Nanobody substitutions against a holo-[acyl-carrier-protein] synthase

The target, holo-[acyl-carrier-protein] synthase from an unclassified Candidatus Omnitrophota organism: MKKNTSKKNPNQAIGIDIVEIKRLARVSKKWGRGFLDKVYTPRELSYANSKRFPYQHLAARFAAKEAIFKALGEVEDNFVGWKNVEILNDAYGKPLVVWHGTAEKVRKKRKLKDVVVSLSHTENYAVASAMLIF

The starting nanobody: QVQLVESGGGLVQPGGSLRLSCVASGFDLSSFSMNWFRQAPGKEREFVAGVRYDGITTYYADSVKGRFTVSRDDAKNTVYLQMNSLKPEDTGVYYCKRNPSLFGPELWGQGTQVTVSS

In silico complex, binder last:
Amino acid sequence: MKKNTSKKNPNQAIGIDIVEIKRLARVSKKWGRGFLDKVYTPRELSYANSKRFPYQHLAARFAAKEAIFKALGEVEDNFVGWKNVEILNDAYGKPLVVWHGTAEKVRKKRKLKDVVVSLSHTENYAVASAMLIF
Amino acid sequence: QVQLVESGGGLVQPGGSLRLSCVASGFDLSSFSMNWFRQAPGKEREFVAGVRYDGITTYYADSVKGRFTVSRDDAKNTVYLQMNSLKPEDTGVYYCKRNPSLFGPELWGQGTQVTVSS
């Protein structure tokens, strides 16, 4: 009996993304809720808006979502949307990923064991890396 | 202006094929991931297929996998949906959607009707 695939699935996948904070700010200001509500959950918006520099936090979350999308790669079965990968913080301030909708289906199908996200920023840029452990 | 215009819909017999086109105007398609959705009468709009901005990564709903192929031609600012082995259940209005990115918000086309009937 032959396997349906000819190569092993990776045990780990990495994604990285960098976001120019001023570009995020421009698209957010120009389009308002028409952009923001399509990318971020209410909890993500509430968190960022509670901070002195909201766009740094929004840019970091945008980068984190993109890093996760890149690490997921080809997802032949389902589309994973922006709001279905929610970036929050745990009690220690560490990034915490909450999976919703189609992203949750992908997580279960891929048997994702863990996701680790790291965020950093300068005045002008936010960067995120994501490691998916299967 | 900034818009998406779908075309290529029509009436087709079960087992037939159609090719939908979605032409983007007023923006550069290459900066956006693009999706196809459909809506049958009395039902909610549902995801059909998508292609990421890299031009390589594609996604399909389970109900269309193996029958539909999504593609993009960024030089022509156009996204395609090749629909083969059509079934009556594929009947609906098909919409092209631009996903939000750092270059702009979500955008929907006006849709094109696909009817699969004997």
């Amino acid at each position: 009996m032959k396997k349906n695939t000819s190569k092993k699935n990776p045990n780990q996948a990495i994604g990285i993304d960098i976001v120019e904070i001023k570009r995020l700010a421009r698209v957010s200001k120009k389009w308002g809720r028409g952009f923001l509500d399509k990318v971020y959950t209410p909890r993500e918006l509430s968190y960022a808006n509670s901070k002195r520099f909201p766009y740094q936090h929004l840019a970091a979350r945008f980068a984190a979502k993109e890093a996760i999308f890149k690490a997921l790669g080809e997802v032949e079965d389902n589309f994973v949307g922006w709001k279905n990968v929610e970036i929050l913080n745990d009690a220690y301030g560490k990034p915490l990923v909450v999976w919703h909708g189609t992203a949750e289906k992908v997580r279960k199908k891929r048997k994702l064991k863990d996701v680790v996200v790291s965020l950093s920023h300068t005045e002008n840029y936010a960067v995120a890396s994501a490691m998916l452990i299967f | 202006q900034v818009q998406l215009v779908e075309s290529g819909g029509g009436l087709v017999q079960p087992g037939g094929s159609l090719r939908l086109s979605c032409v983007a105007s007023g923006f550069d398609l290459s900066s956006f991931s693009m999706n196809w959705f459909r809506q049958a009468p009395g039902k909610e709009r549902e995801f059909v297929a998508g292609v990421r901005y890299d031009g390589i990564t594609t996604y399909y709903a389970d109900s269309v996998k193996g029958r539909f192929t999504v593609s993009r031609d960024d030089a022509k600012n156009t996204v395609y949906l090749q629909m083969n082995s059509l079934k009556p259940e594929d009947t609906g209005v098909y919409y092209c959607k631009r996903n939000p990115s750092l270059f702009g918000p979500e955008l929907w086309g006006q849709g094109t009707q696909v009817t699969v009937s004997s």

The site combines a helical patch, including target R23, F35, K38, V39, F62 and W82, with an acid-rich stretch from G73 to F79. At the start, binder CDR3 lies on the helices, while CDR1, CDR2 and the framework reach target F79 and its surroundings. Numbering is sequential along each chain, not by an antibody scheme.

All structures and binding effects here are computed, and however plausible, none has been measured. Each design is compared with the parent, the best design so far, and substitutions are kept only where stated.

1. S101V, F103Q and E106R, all in CDR3, make predicted binding much weaker. No reliable pose emerges. In the parent, binder F103 rests on target R23 and binder E106 forms a salt bridge with target K38. Arginine would put like charges together there, one possible cause among the three changes.

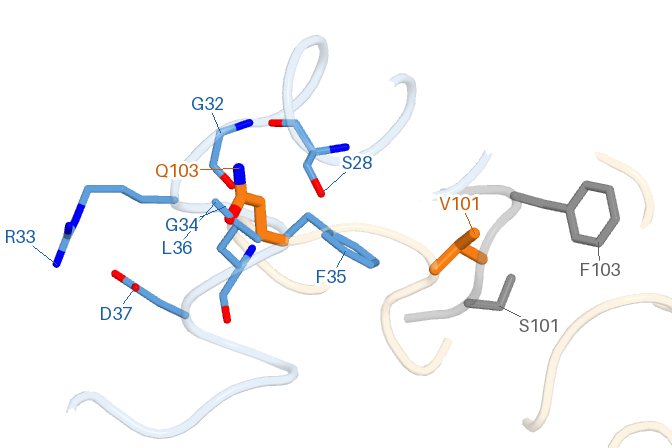
S101V and F103Q laid onto the parent's pose near target G34 and F35, with old side chains gray, new ones orange and target residues blue. Here and below, any dashes link polar atoms that lie close in one sampled model; the text goes by what most predictions agree on, which may be fewer bonds.

2. With P100F and F103Y, the modelled interaction is essentially unchanged. Binder P100 lies against target F35, V39 and W82; phenylalanine adds K38 and F62 but loses the backbone hydrogen bond to W82. Tyrosine still rests on target R23. The pose shifts, and gains and losses elsewhere may cancel.

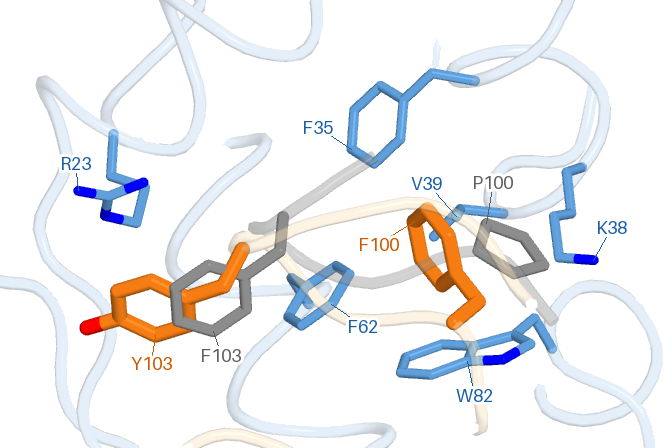
P100F and F103Y with target R23, F35, F62 and W82.

3. N99F with S101W leaves predicted binding far weaker. Binder N99 only grazes target F79, and binder S101 grazes target V27, F35 and F62. Two large rings may not fit, though the lack of a dependable pose leaves this uncertain.

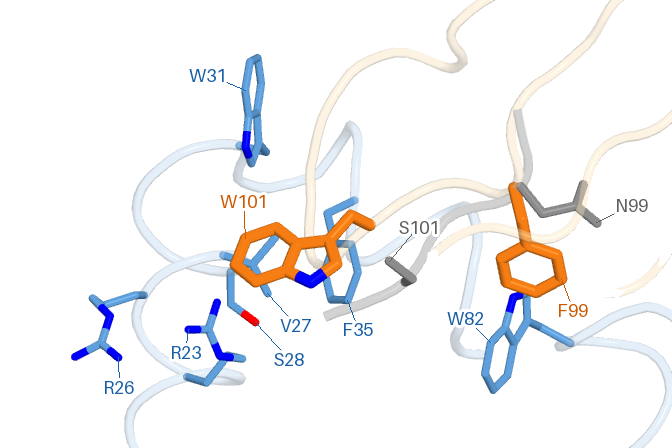
S101W and N99F on the parent's pose, near target V27, W31, F35 and W82.

4. Y59K, N99V and F103Y make the modelled interaction stronger, giving a new parent. In CDR2, position 59 trades packing on target V75 and F79 for a salt bridge with E74, suiting this acidic loop. Valine at 99 settles against target E76, D77 and W82, and tyrosine keeps the contact with target R23. Binder S33 and N35 also gain hydrogen bonds to the acidic stretch. No single substitution can be credited.

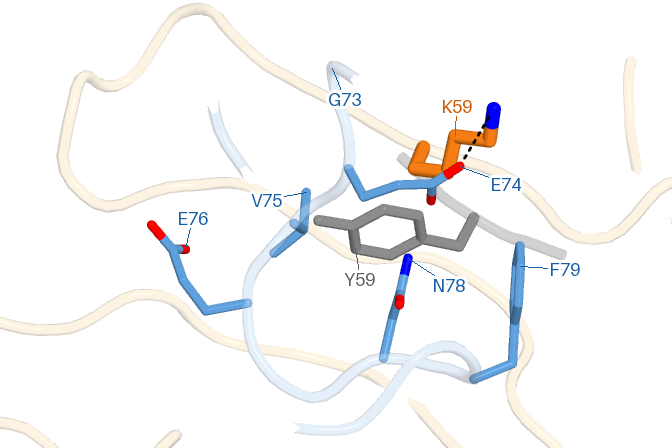
Y59K beside target E74, V75 and F79.

5. Predicted binding is much weaker with S33F in CDR1 and R52K in CDR2. No convincing pose is found. In the parent, binder S33 hydrogen-bonds to target E76, while binder R52 pairs with E76 and bonds to the E74 backbone. Phenylalanine lacks the hydroxyl, and lysine may not bridge partners as arginine does.

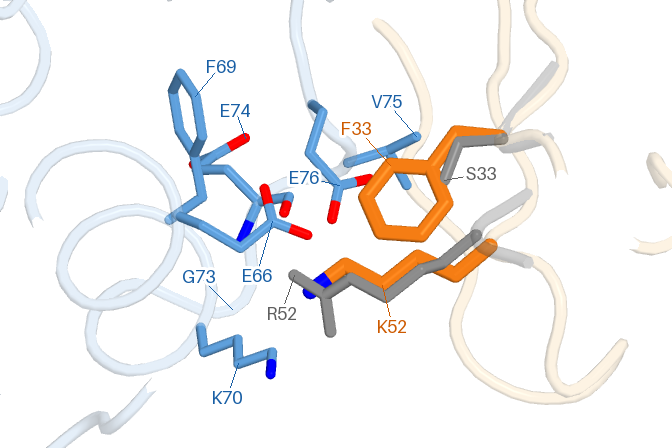
R52K and S33F on the parent's pose, near target K70, E74 and E76.

6. Y103F and P105L weaken the modelled interaction sharply. Position 103 still meets target R23, and 105 still meets target W31 and F35, so local contacts explain little. Farther away, binder N35 loses its hydrogen bonds to the backbone of target E76 and D77.

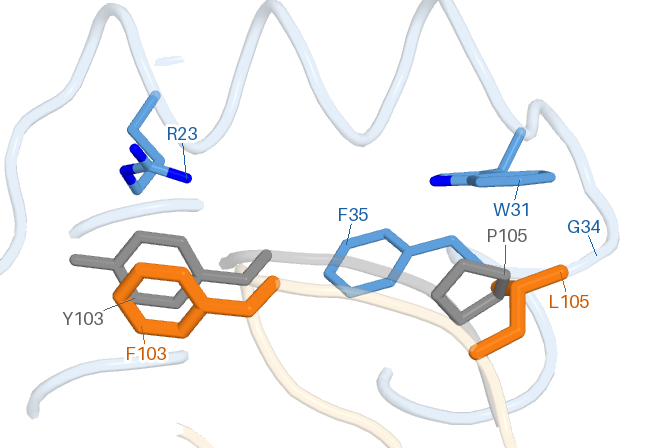
P105L and Y103F with target R23, W31 and F35.

7. For T57W with P100M, predicted binding is far weaker. Tryptophan in CDR2 presses on target G73, which threonine only brushed. Methionine keeps proline's neighbours and adds target K38, but loses the backbone bond to W82. Binder N35 again loses its bonds, so added packing apparently fails to repay lost polar contacts.

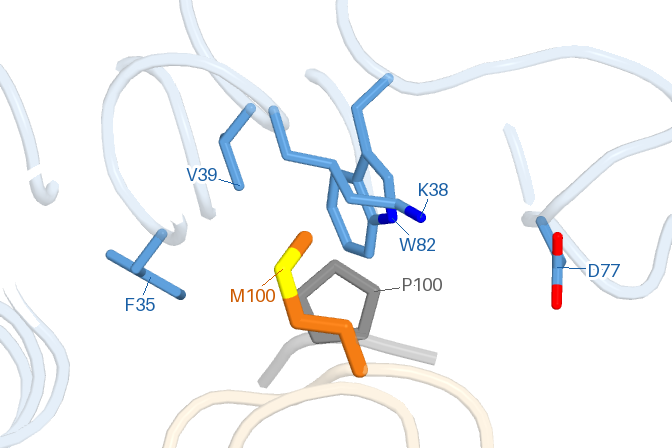
P100M among target F35, K38, V39 and W82.

8. Under V99T, P100A and L102F, the modelled interaction gets much weaker. The pose is uncertain. Parent L102 nestles among target V19, R23, L24 and F62, where a ring may fit poorly, while threonine adds polarity and alanine removes packing surface near target W82.

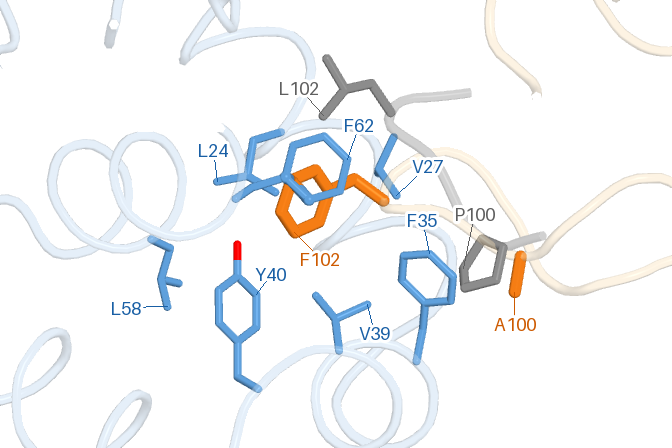
L102F and P100A near target L24, F35, V39 and F62.

9. Y53E and S101P bring far weaker predicted binding. There is no trustworthy pose. Binder Y53, in CDR2, hydrogen-bonds to target E66, which would probably repel a glutamate. Proline at the lightly contacting position 101 could also distort CDR3.

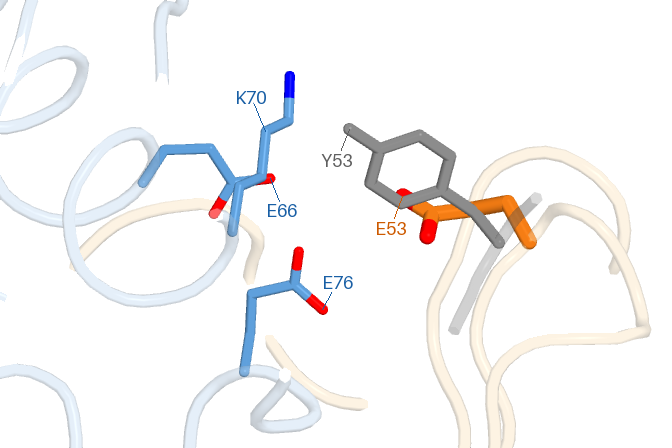
Y53E on the parent's pose, near target E66, K70 and E76.

10. The modelled interaction gets much weaker with S101A and E106I. Again no pose is convincing. Isoleucine cannot keep binder E106's salt bridge to target K38. Alanine removes the hydroxyl of binder S101, which barely meets the target but might help shape CDR3.

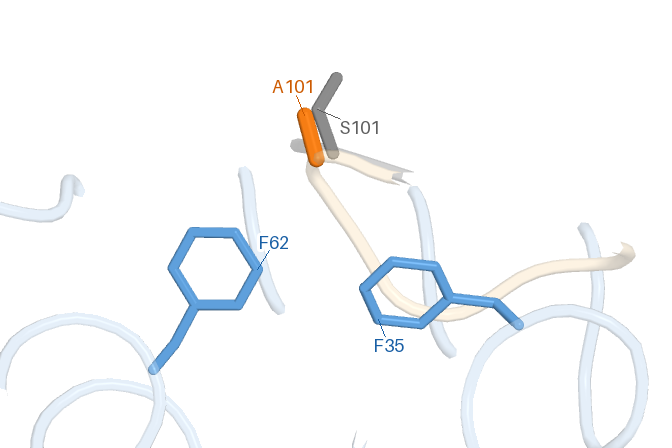
S101A on the parent's pose, near target F35 and F62.

11. With Y53R and P100F, predicted binding is stronger, and this becomes the parent. Arginine loses tyrosine's bond to target E66 and finds no lasting partner, although its charge may suit the acidic surroundings. Phenylalanine gives up the backbone bond to target W82 but extends the packing to K38 and F62. The pose shifts, and binder N35 now bonds to target E76 and the V75 backbone. P100F brought no net gain in design 2, so context seems to matter.

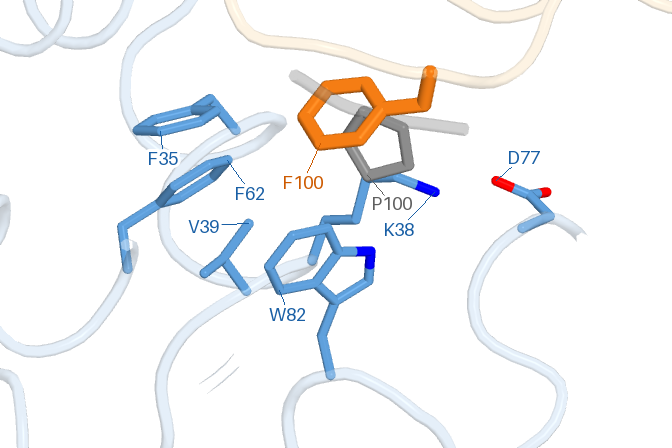
P100F among target F35, K38, V39, F62 and W82.

12. S33G and G50V make predicted binding much weaker. Both parent residues graze target V75. Glycine at 33 loses touch, while valine at 50, in CDR2, packs against it. Binder N35 loses its bonds to target V75 and E76, perhaps because the added bulk displaces the loop.

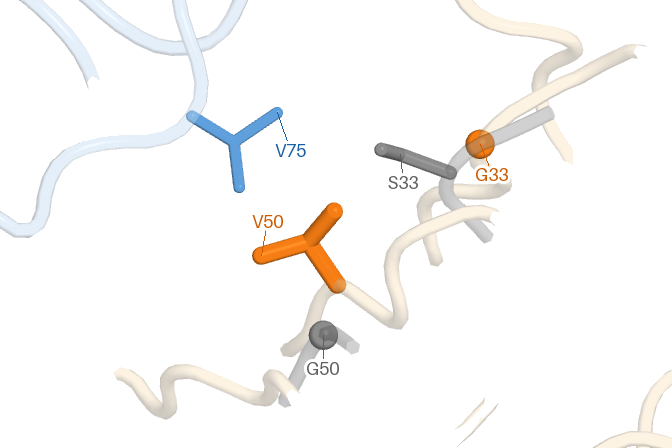
G50V and S33G beside target V75.

13. The modelled interaction gets stronger with N35S and E106D, which pass into the parent. The smaller serine, in CDR1, drops asparagine's contacts with target V75 but both bonds to and packs against E76. Binder E106 has by now no steady partner, and aspartate only brushes target N78. Binder R52 gains a salt bridge with target D77, suggesting a better fit to the acidic stretch.

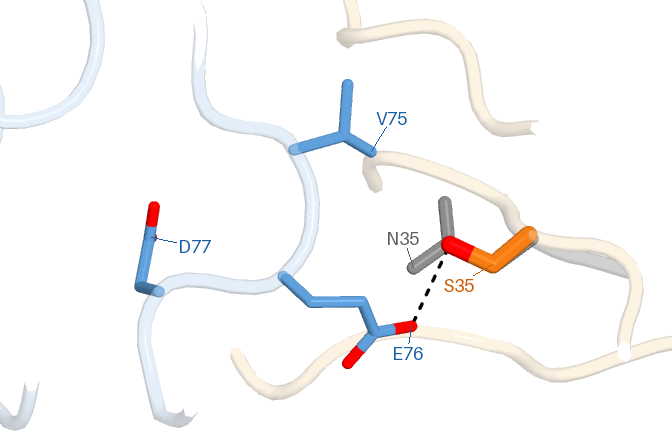
N35S with target V75, E76 and D77.

14. V51Y, F100L and Y103W leave predicted binding far weaker. Position 51 still only skims target V75, and tryptophan still lies on target R23. Leucine, however, loses phenylalanine's contact with target F62, and binder S35 and F37 lose their hold on target E76. Either loss could matter.

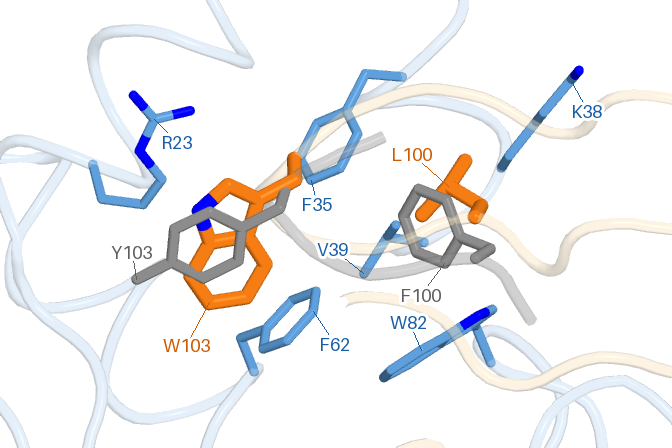
F100L and Y103W with target R23, F35, F62 and W82.

15. With F100L and Y103D, the modelled interaction again gets much weaker. Aspartate replaces ring packing with a salt bridge to target R23, but leucine reaches neither F62 nor W82 of the target. The pose shifts, and binder S35 and F37 again release target E76. The shared leucine is a suspect, though never tested alone.

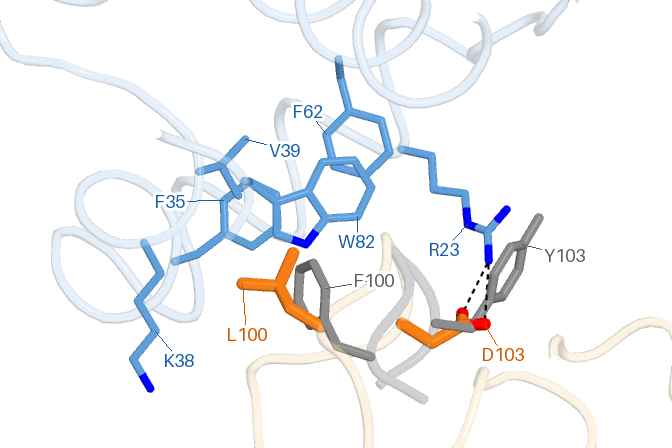
F100L and Y103D with target R23, F35, F62 and W82.

16. Predicted binding is far weaker after G50K and F100P. No reliable pose remains. Lysine adds a long, charged chain where glycine skimmed target V75, and proline removes the ring reaching target F62. Earlier parents tolerated that proline, which casts suspicion on the lysine without isolating it.

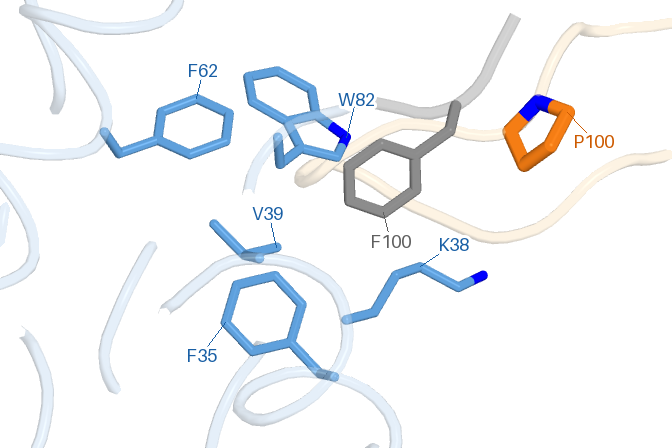
F100P near target F35, V39, F62 and W82.

Design 13 is the best overall, with a confidently modelled interface and far stronger predicted binding than the start. It carries N35S, Y53R, Y59K, N99V, P100F, F103Y and E106D.

Its sequence: QVQLVESGGGLVQPGGSLRLSCVASGFDLSSFSMSWFRQAPGKEREFVAGVRRDGITTKYADSVKGRFTVSRDDAKNTVYLQMNSLKPEDTGVYYCKRVFSLYGPDLWGQGTQVTVSS

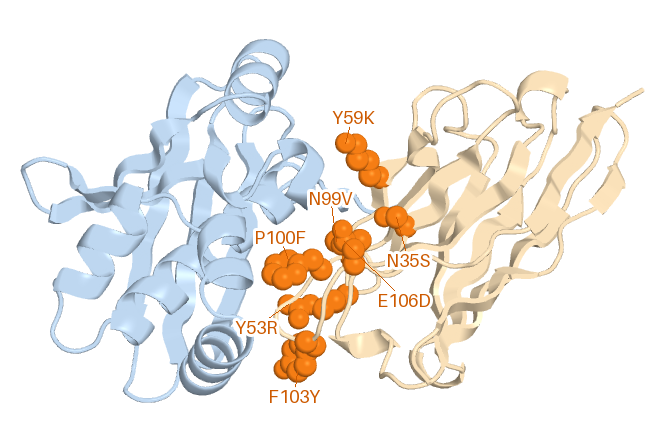
The final complex, with the target pale blue, the binder pale orange and side chains that differ from the start as orange spheres.

The predictions favor a binder that holds both parts of this site. On the helices, they favor phenylalanine at binder position 100 against target F35, K38, V39, F62 and W82, with leucine at 102 and tyrosine at 103 against target R23. On the acidic side they favor positive charges: binder R52 for target E66 and D77, K59 for E74, and K97 for E76. A small hydrogen-bonding residue at binder 35 also suits target E76, while framework F37 and F47 cover E76 and F79.

They disfavor added bulk at binder 33, 50 and 57, an acid at 53, leucine at 100, and replacing S101. Because substitutions always come in groups, these warnings are inferences. Above all, a new contact seems worth little if it loosens the hold on target E76 and nothing takes its place.